A minibinder against aspartate-semialdehyde dehydrogenase

The target, aspartate-semialdehyde dehydrogenase from Alphaproteobacteria: MISHRILSGLACALLLISCQQATGDDPGGQGAANSEDGSADPASQLRLRPDGLEVTGAEGIYLAFDSPRETVERELARVLGPIADRSRNAECGAGTVDSTRFPGGLTVNFQAGRLKGWVLKDPGGSTNEIATDKGIGLGSDEGALDKAYSVEAMESTLGDEFVTDQGISGFLTGQEGSRKVEALYSGTTCFVR

The starting binder: QDYAKYARYILRKLEEFDPELAEKFRELFKKYQNKDGSISEKKFRKLLKEFSKEYKFPLWKLQ

The site on the target combines hydrophobic residues (Leu158, Phe171, Ala183, Phe191, Val192) with acidic ones (Glu91, Glu155, Glu182) and exposed loop backbone. The binder meets it with helices 1 and 3 and a C-terminal loop. It has 63 residues, so every higher number belongs to the target. All structures and outcomes here are computed predictions, untested by experiment.

1. The first variant is E54K/K61Y. Binder Glu54, in helix 3, has no lasting contact with the target, while Lys61, in the terminal loop, forms a salt bridge with target Glu182. The pair is predicted to be tolerated, without gain, and the starting binder remains the parent sequence. Lys54 also stays free, Tyr61 hydrogen-bonds through its backbone to Lys121, and binder Ser52 loses its bond to the Thr157 backbone. The salt bridge seems replaceable in this setting.

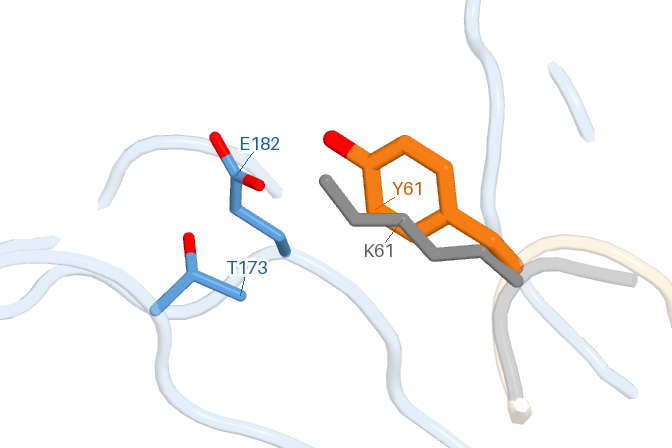
K61Y beside target Thr173 and Glu182, with the old side chain gray, the new one orange and target residues blue. These views use one predicted model apiece and draw its polar contacts as dashes; some don't hold up in repeat predictions, and the text doesn't count them.

2. Y6L/Q63N alters Tyr6 in helix 1, which rests against target Glu91 and Val192, and terminal Gln63, which touches Phe191 and Val192 and hydrogen-bonds to the latter's backbone. Computed binding drops sharply. The model finds no reliable placement for the binder, so contacts cannot show which replacement is responsible.

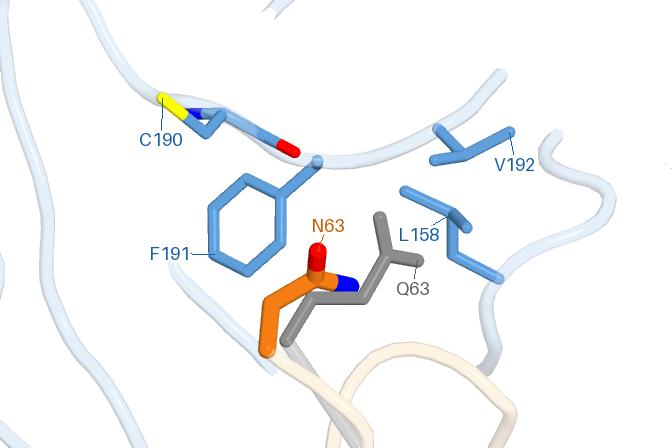
Q63N with target Leu158, Cys190, Phe191 and Val192.

3. In R45L/L59G, the outgoing Arg45 of helix 3 lies against target Thr157 and bonds to the Arg193 backbone. Loop residue Leu59 meets Leu158 through both packing and a backbone hydrogen bond. The predicted loss is large, and no convincing complex forms. Glycine removes a hydrophobic side chain and may loosen the loop, although its effect is not isolated.

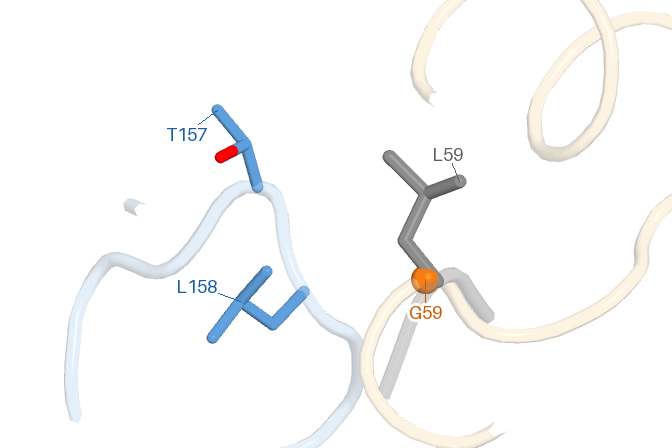
L59G with target Thr157 and Leu158.

4. A4V/W60Y replaces Ala4, a helix 1 residue without a steady partner, and loop residue Trp60. The tryptophan lies among target Lys121, Leu158, Phe171, Thr173, Glu182, Ala183 and Phe191, its backbone paired with that of Leu158. Predicted affinity falls. Val4 remains free, and Tyr60 gains a hydrogen bond to Glu182 but loses Lys121, Thr173 and Ala183. The new bond may not repay the lost packing and the cost of taking a hydroxyl out of water.

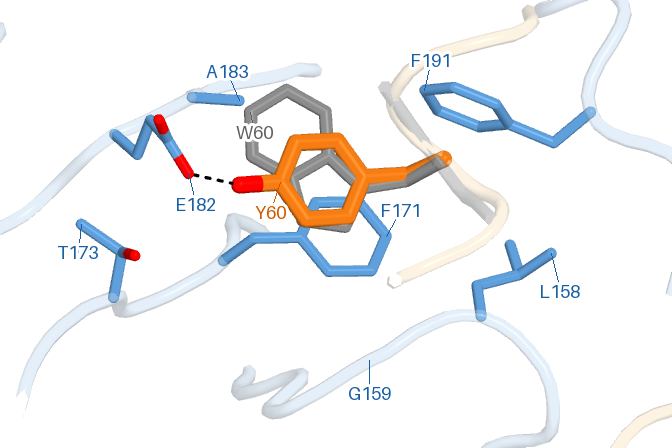
W60Y among target Leu158, Phe171, Glu182 and Phe191.

5. L48K/W60F changes the same tryptophan along with Leu48 of helix 3, which leans on target Thr157 and Arg193. By the model this variant is more likely to bind, and it becomes the parent sequence. Lys48 hydrogen-bonds to Thr157 and the backbones of Val192 and Arg193, while Phe60 keeps all the tryptophan's partners except Lys121. Binder Tyr6 lets go of Glu91, and Phe44 and Arg45 of Arg193. An amine plausibly suits the exposed carbonyls, and a plain ring the pocket, but the credit cannot be divided.

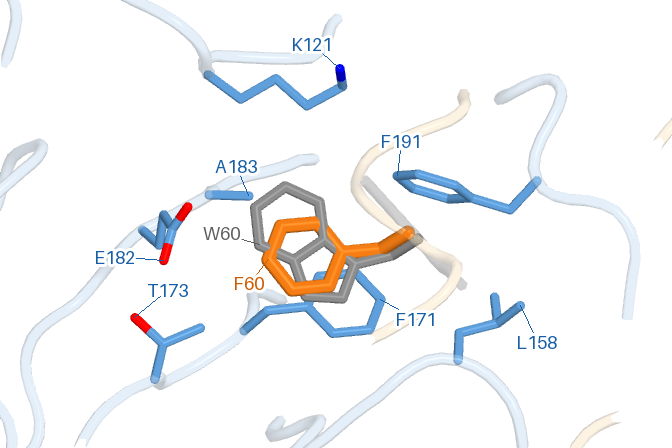
W60F among target Lys121, Leu158, Phe171 and Phe191.

6. F44M/P58A replaces Phe44 in helix 3, which touches target Val192, and loop residue Pro58, which only grazes Leu158 and Gly159. The combination is predicted to be severely damaging. No dependable binding arrangement emerges. Such light contacts hardly explain this, though proline's rigidity or phenylalanine's bulk may support the binder's own shape.

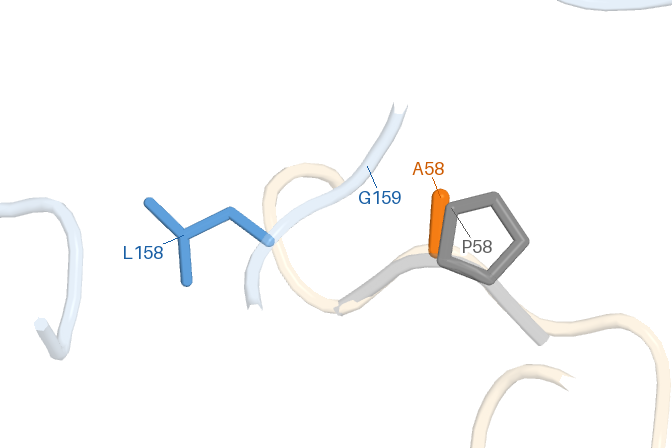
P58A with target Leu158 and Gly159.

7. R12K/F44W exchanges Arg12 of helix 1, salt-bridged to target Glu91, and Phe44, beside Val192. Computed binding is essentially unchanged, and the parent sequence stays. Lys12 makes no steady contact, Trp44 merely brushes Val192 and Arg193, and binder Lys48 loses its bond to Val192. The Glu91 bridge therefore appears to contribute little.

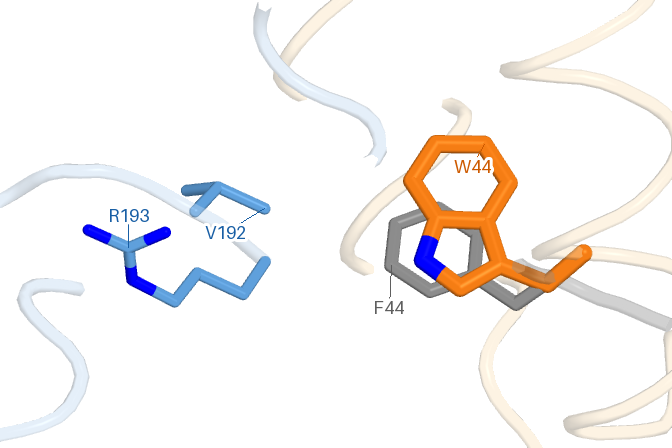
F44W with target Val192 and Arg193.

8. Y6D/K61R acts on Tyr6, now touching only target Val192, and Lys61, paired with Glu182. Predicted affinity rises, and both replacements are carried forward. Asp6 and Arg61 keep those same contacts, while binder Gln63 gains a backbone hydrogen bond to Lys121 and Lys48 loses its bond to Val192. Arginine's broad charged group may engage the carboxylate better, but Asp6 could also contribute.

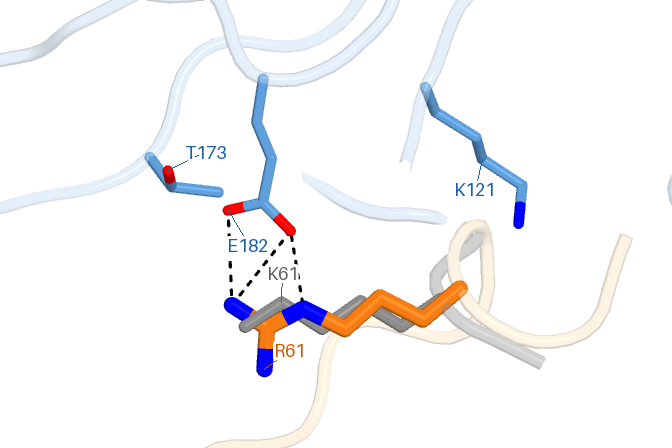
K61R with target Lys121, Thr173 and Glu182.

9. K48L/F60W restores two starting residues, removing Lys48, bonded to target Thr157 and the Arg193 backbone, and Phe60, seated in the pocket around Phe171. The result is a predicted loss. Leu48 touches the same neighbours without hydrogen bonds, Trp60 gains Lys121 but loses Phe191, and binder Gln63 shifts from Lys121 and Cys190 to Val192. The missing lysine bonds are one plausible cause.

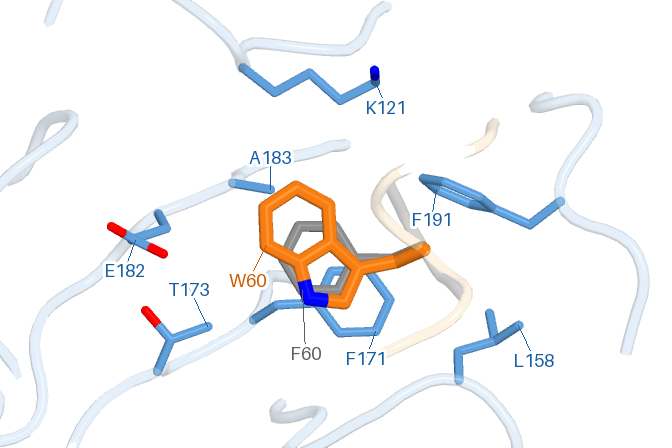
F60W among target Lys121, Leu158, Phe171 and Phe191.

10. R45S/Q63Y replaces Arg45, lying against target Thr157, and Gln63, which now hydrogen-bonds to Lys121 and the backbones of Cys190 and Phe191. Computed binding goes up, making this the parent sequence. Ser45 scarcely reaches Thr157, while Tyr63 settles against Leu158, Phe191 and Val192. Binder Phe60 gives up Phe191, and Ile10 loses a contact with Val192. Covering this hydrophobic patch with a ring may outweigh glutamine's hydrogen bonds, though the serine's share is unknown.

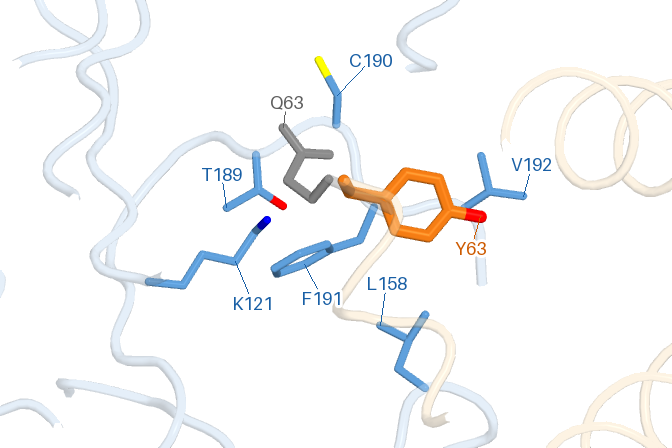
Q63Y with target Leu158, Cys190, Phe191 and Val192.

11. F60Y/Y63F adds a hydroxyl to Phe60, in the target's Phe171 pocket, and takes one from Tyr63, on Leu158, Phe191 and Val192. The model rates this variant less likely to bind. Tyr60 bonds to Glu182 and touches Gly159 but loses Thr173, while Phe63 trades Leu158 for Cys190. As in variant 4, a hydroxyl may sit poorly in the pocket, although neither variant tests it alone.

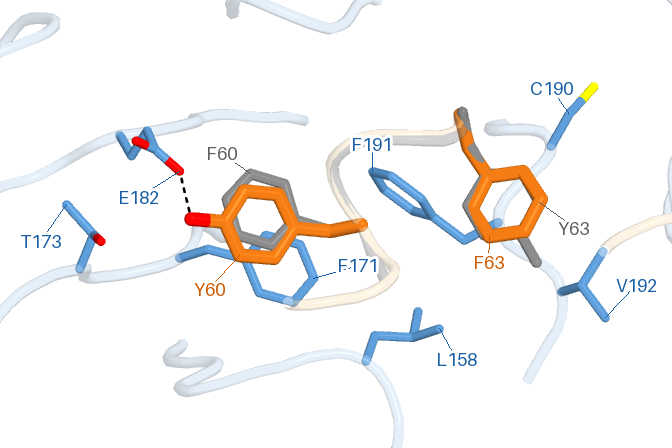
F60Y/Y63F with target Leu158, Phe171, Glu182 and Phe191.

12. F44Y/L59D changes Phe44, now barely in reach of target Arg193, and Leu59, packed and backbone-bonded to Leu158. Predicted affinity falls steeply. The binder has no well-defined position on the target. A carboxylate is probably costly beside hydrophobic Leu158, a reading consistent with variant 3, but Tyr44 cannot be excluded as a cause.

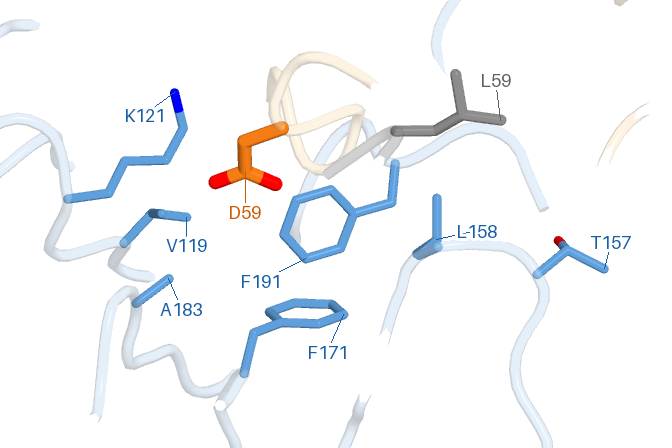
L59D, laid onto the earlier design's pose, with target Thr157, Leu158, Phe171 and Phe191.

13. F60W/Y63Q returns the starting residues to the target's Phe171 pocket, held by Phe60, and the neighbouring hydrophobic patch, held by Tyr63. Computed binding goes down. Trp60 adds Lys121 and Phe191, and Gln63 bonds to Lys121 and the Cys190 and Phe191 backbones but leaves Leu158 and Val192. The added contacts apparently do not make up for the fit of the two former rings.

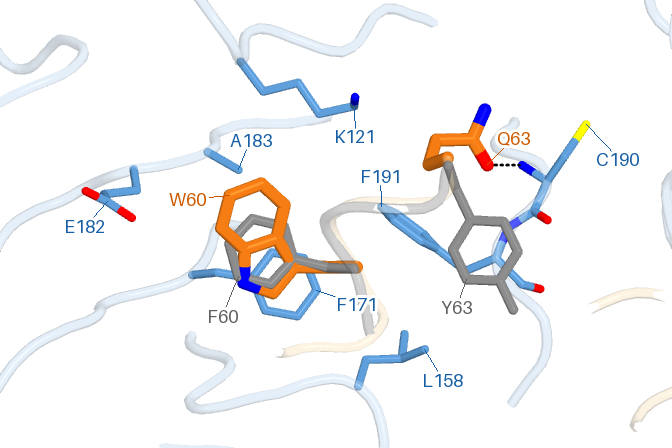
F60W/Y63Q with target Lys121, Leu158, Phe171, Cys190 and Phe191.

14. K48L/F60W recurs, now alongside Ser45 and Tyr63. In the parent sequence, Lys48 still bonds to target Thr157 and Arg193, and Phe60 fills the pocket. The pair is predicted to be damaging. Leu48 offers only packing, Trp60 reaches Lys121, and binder Tyr63 loses Leu158. Lost hydrogen bonds, crowding by the larger ring, or both may be responsible.

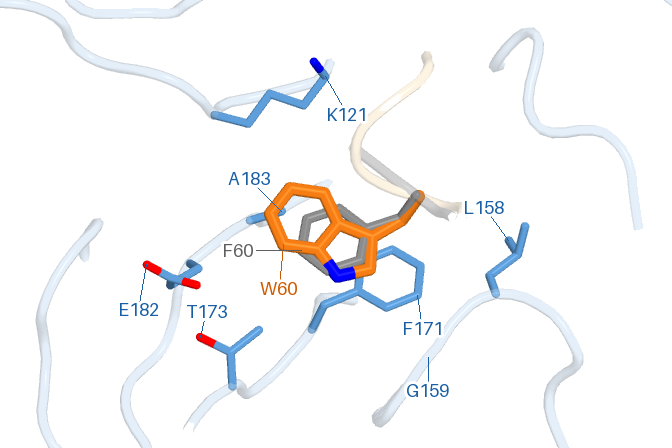
F60W among target Lys121, Leu158, Phe171 and Glu182.

15. R61M/Y63Q replaces Arg61, salt-bridged to target Glu182, and Tyr63, on Leu158, Phe191 and Val192. This variant is far less likely to bind, by the model. Met61 touches Glu182 without balancing its charge, and Gln63 bonds as in variant 13. Since variant 1 tolerates losing the bridge, the damage may come from losing it together with the aromatic cover.

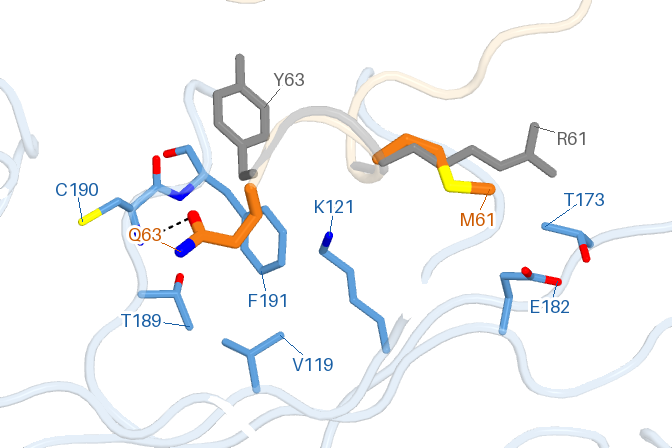
R61M/Y63Q with target Lys121, Glu182, Cys190 and Phe191.

16. R12N/P58Y alters Arg12, paired with target Glu91, and Pro58, in faint contact with Leu158, Gly159 and Thr173. A predicted loss follows. Asn12 has no steady partner, Tyr58 rests on Thr173, and binder Arg61 gains a backbone bond to Lys121. Because variant 7 tolerates losing the Glu91 bridge, a less rigid loop is the likelier, though unproven, explanation.

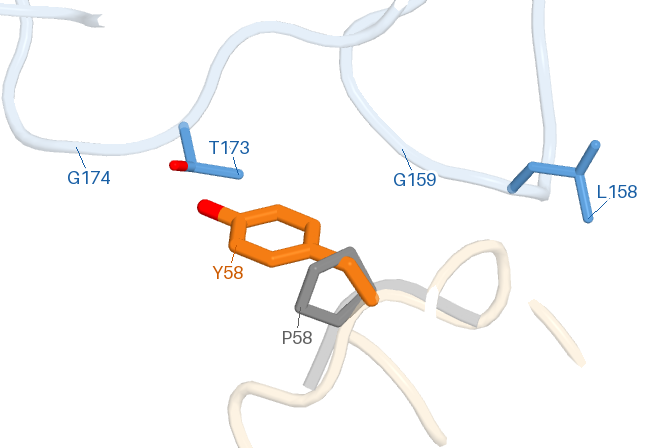
P58Y with target Leu158, Gly159, Thr173 and Gly174.

The best design is variant 10, which carries Y6D/R45S/L48K/W60F/K61R/Q63Y. Its predicted binding is far better than that of the start, and its interface is modelled with confidence.

Its sequence: QDYAKDARYILRKLEEFDPELAEKFRELFKKYQNKDGSISEKKFSKLKKEFSKEYKFPLFRLY

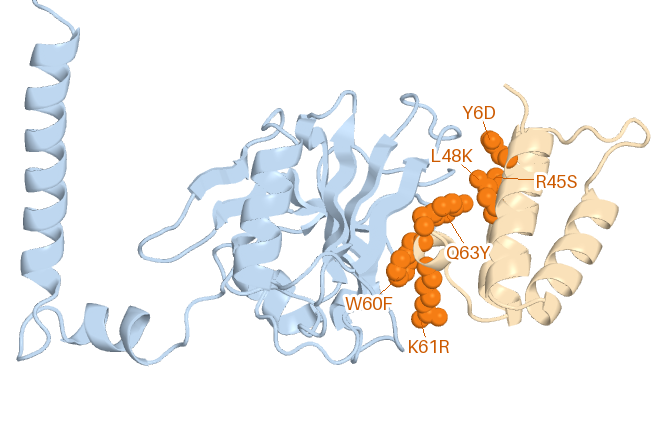
The final complex, with the target pale blue, the binder pale orange and side chains that differ from the start as orange spheres.

Against this target, the predictions favor a terminal loop in which binder Leu59 and Phe60 pair with the backbone of target Leu158. They prefer a hydrophobic side chain at 59, a plain phenyl ring at 60 in the Phe171 pocket, arginine at 61 beside Glu182, and tyrosine at 63 across Leu158, Phe191 and Val192. In helix 3, they favor lysine at 48, donating hydrogen bonds to Thr157 and the Arg193 backbone. Binder Tyr9, bonded to Asn89, and Lys49, paired with Glu155, also line the interface but are never varied.

Because replacements come in pairs, each preference is an inference. With that caution, the predictions argue against glycine or aspartate at 59, tyrosine or tryptophan at 60, leucine at 48, replacing Pro58, and giving up the charge at 61 together with the ring at 63.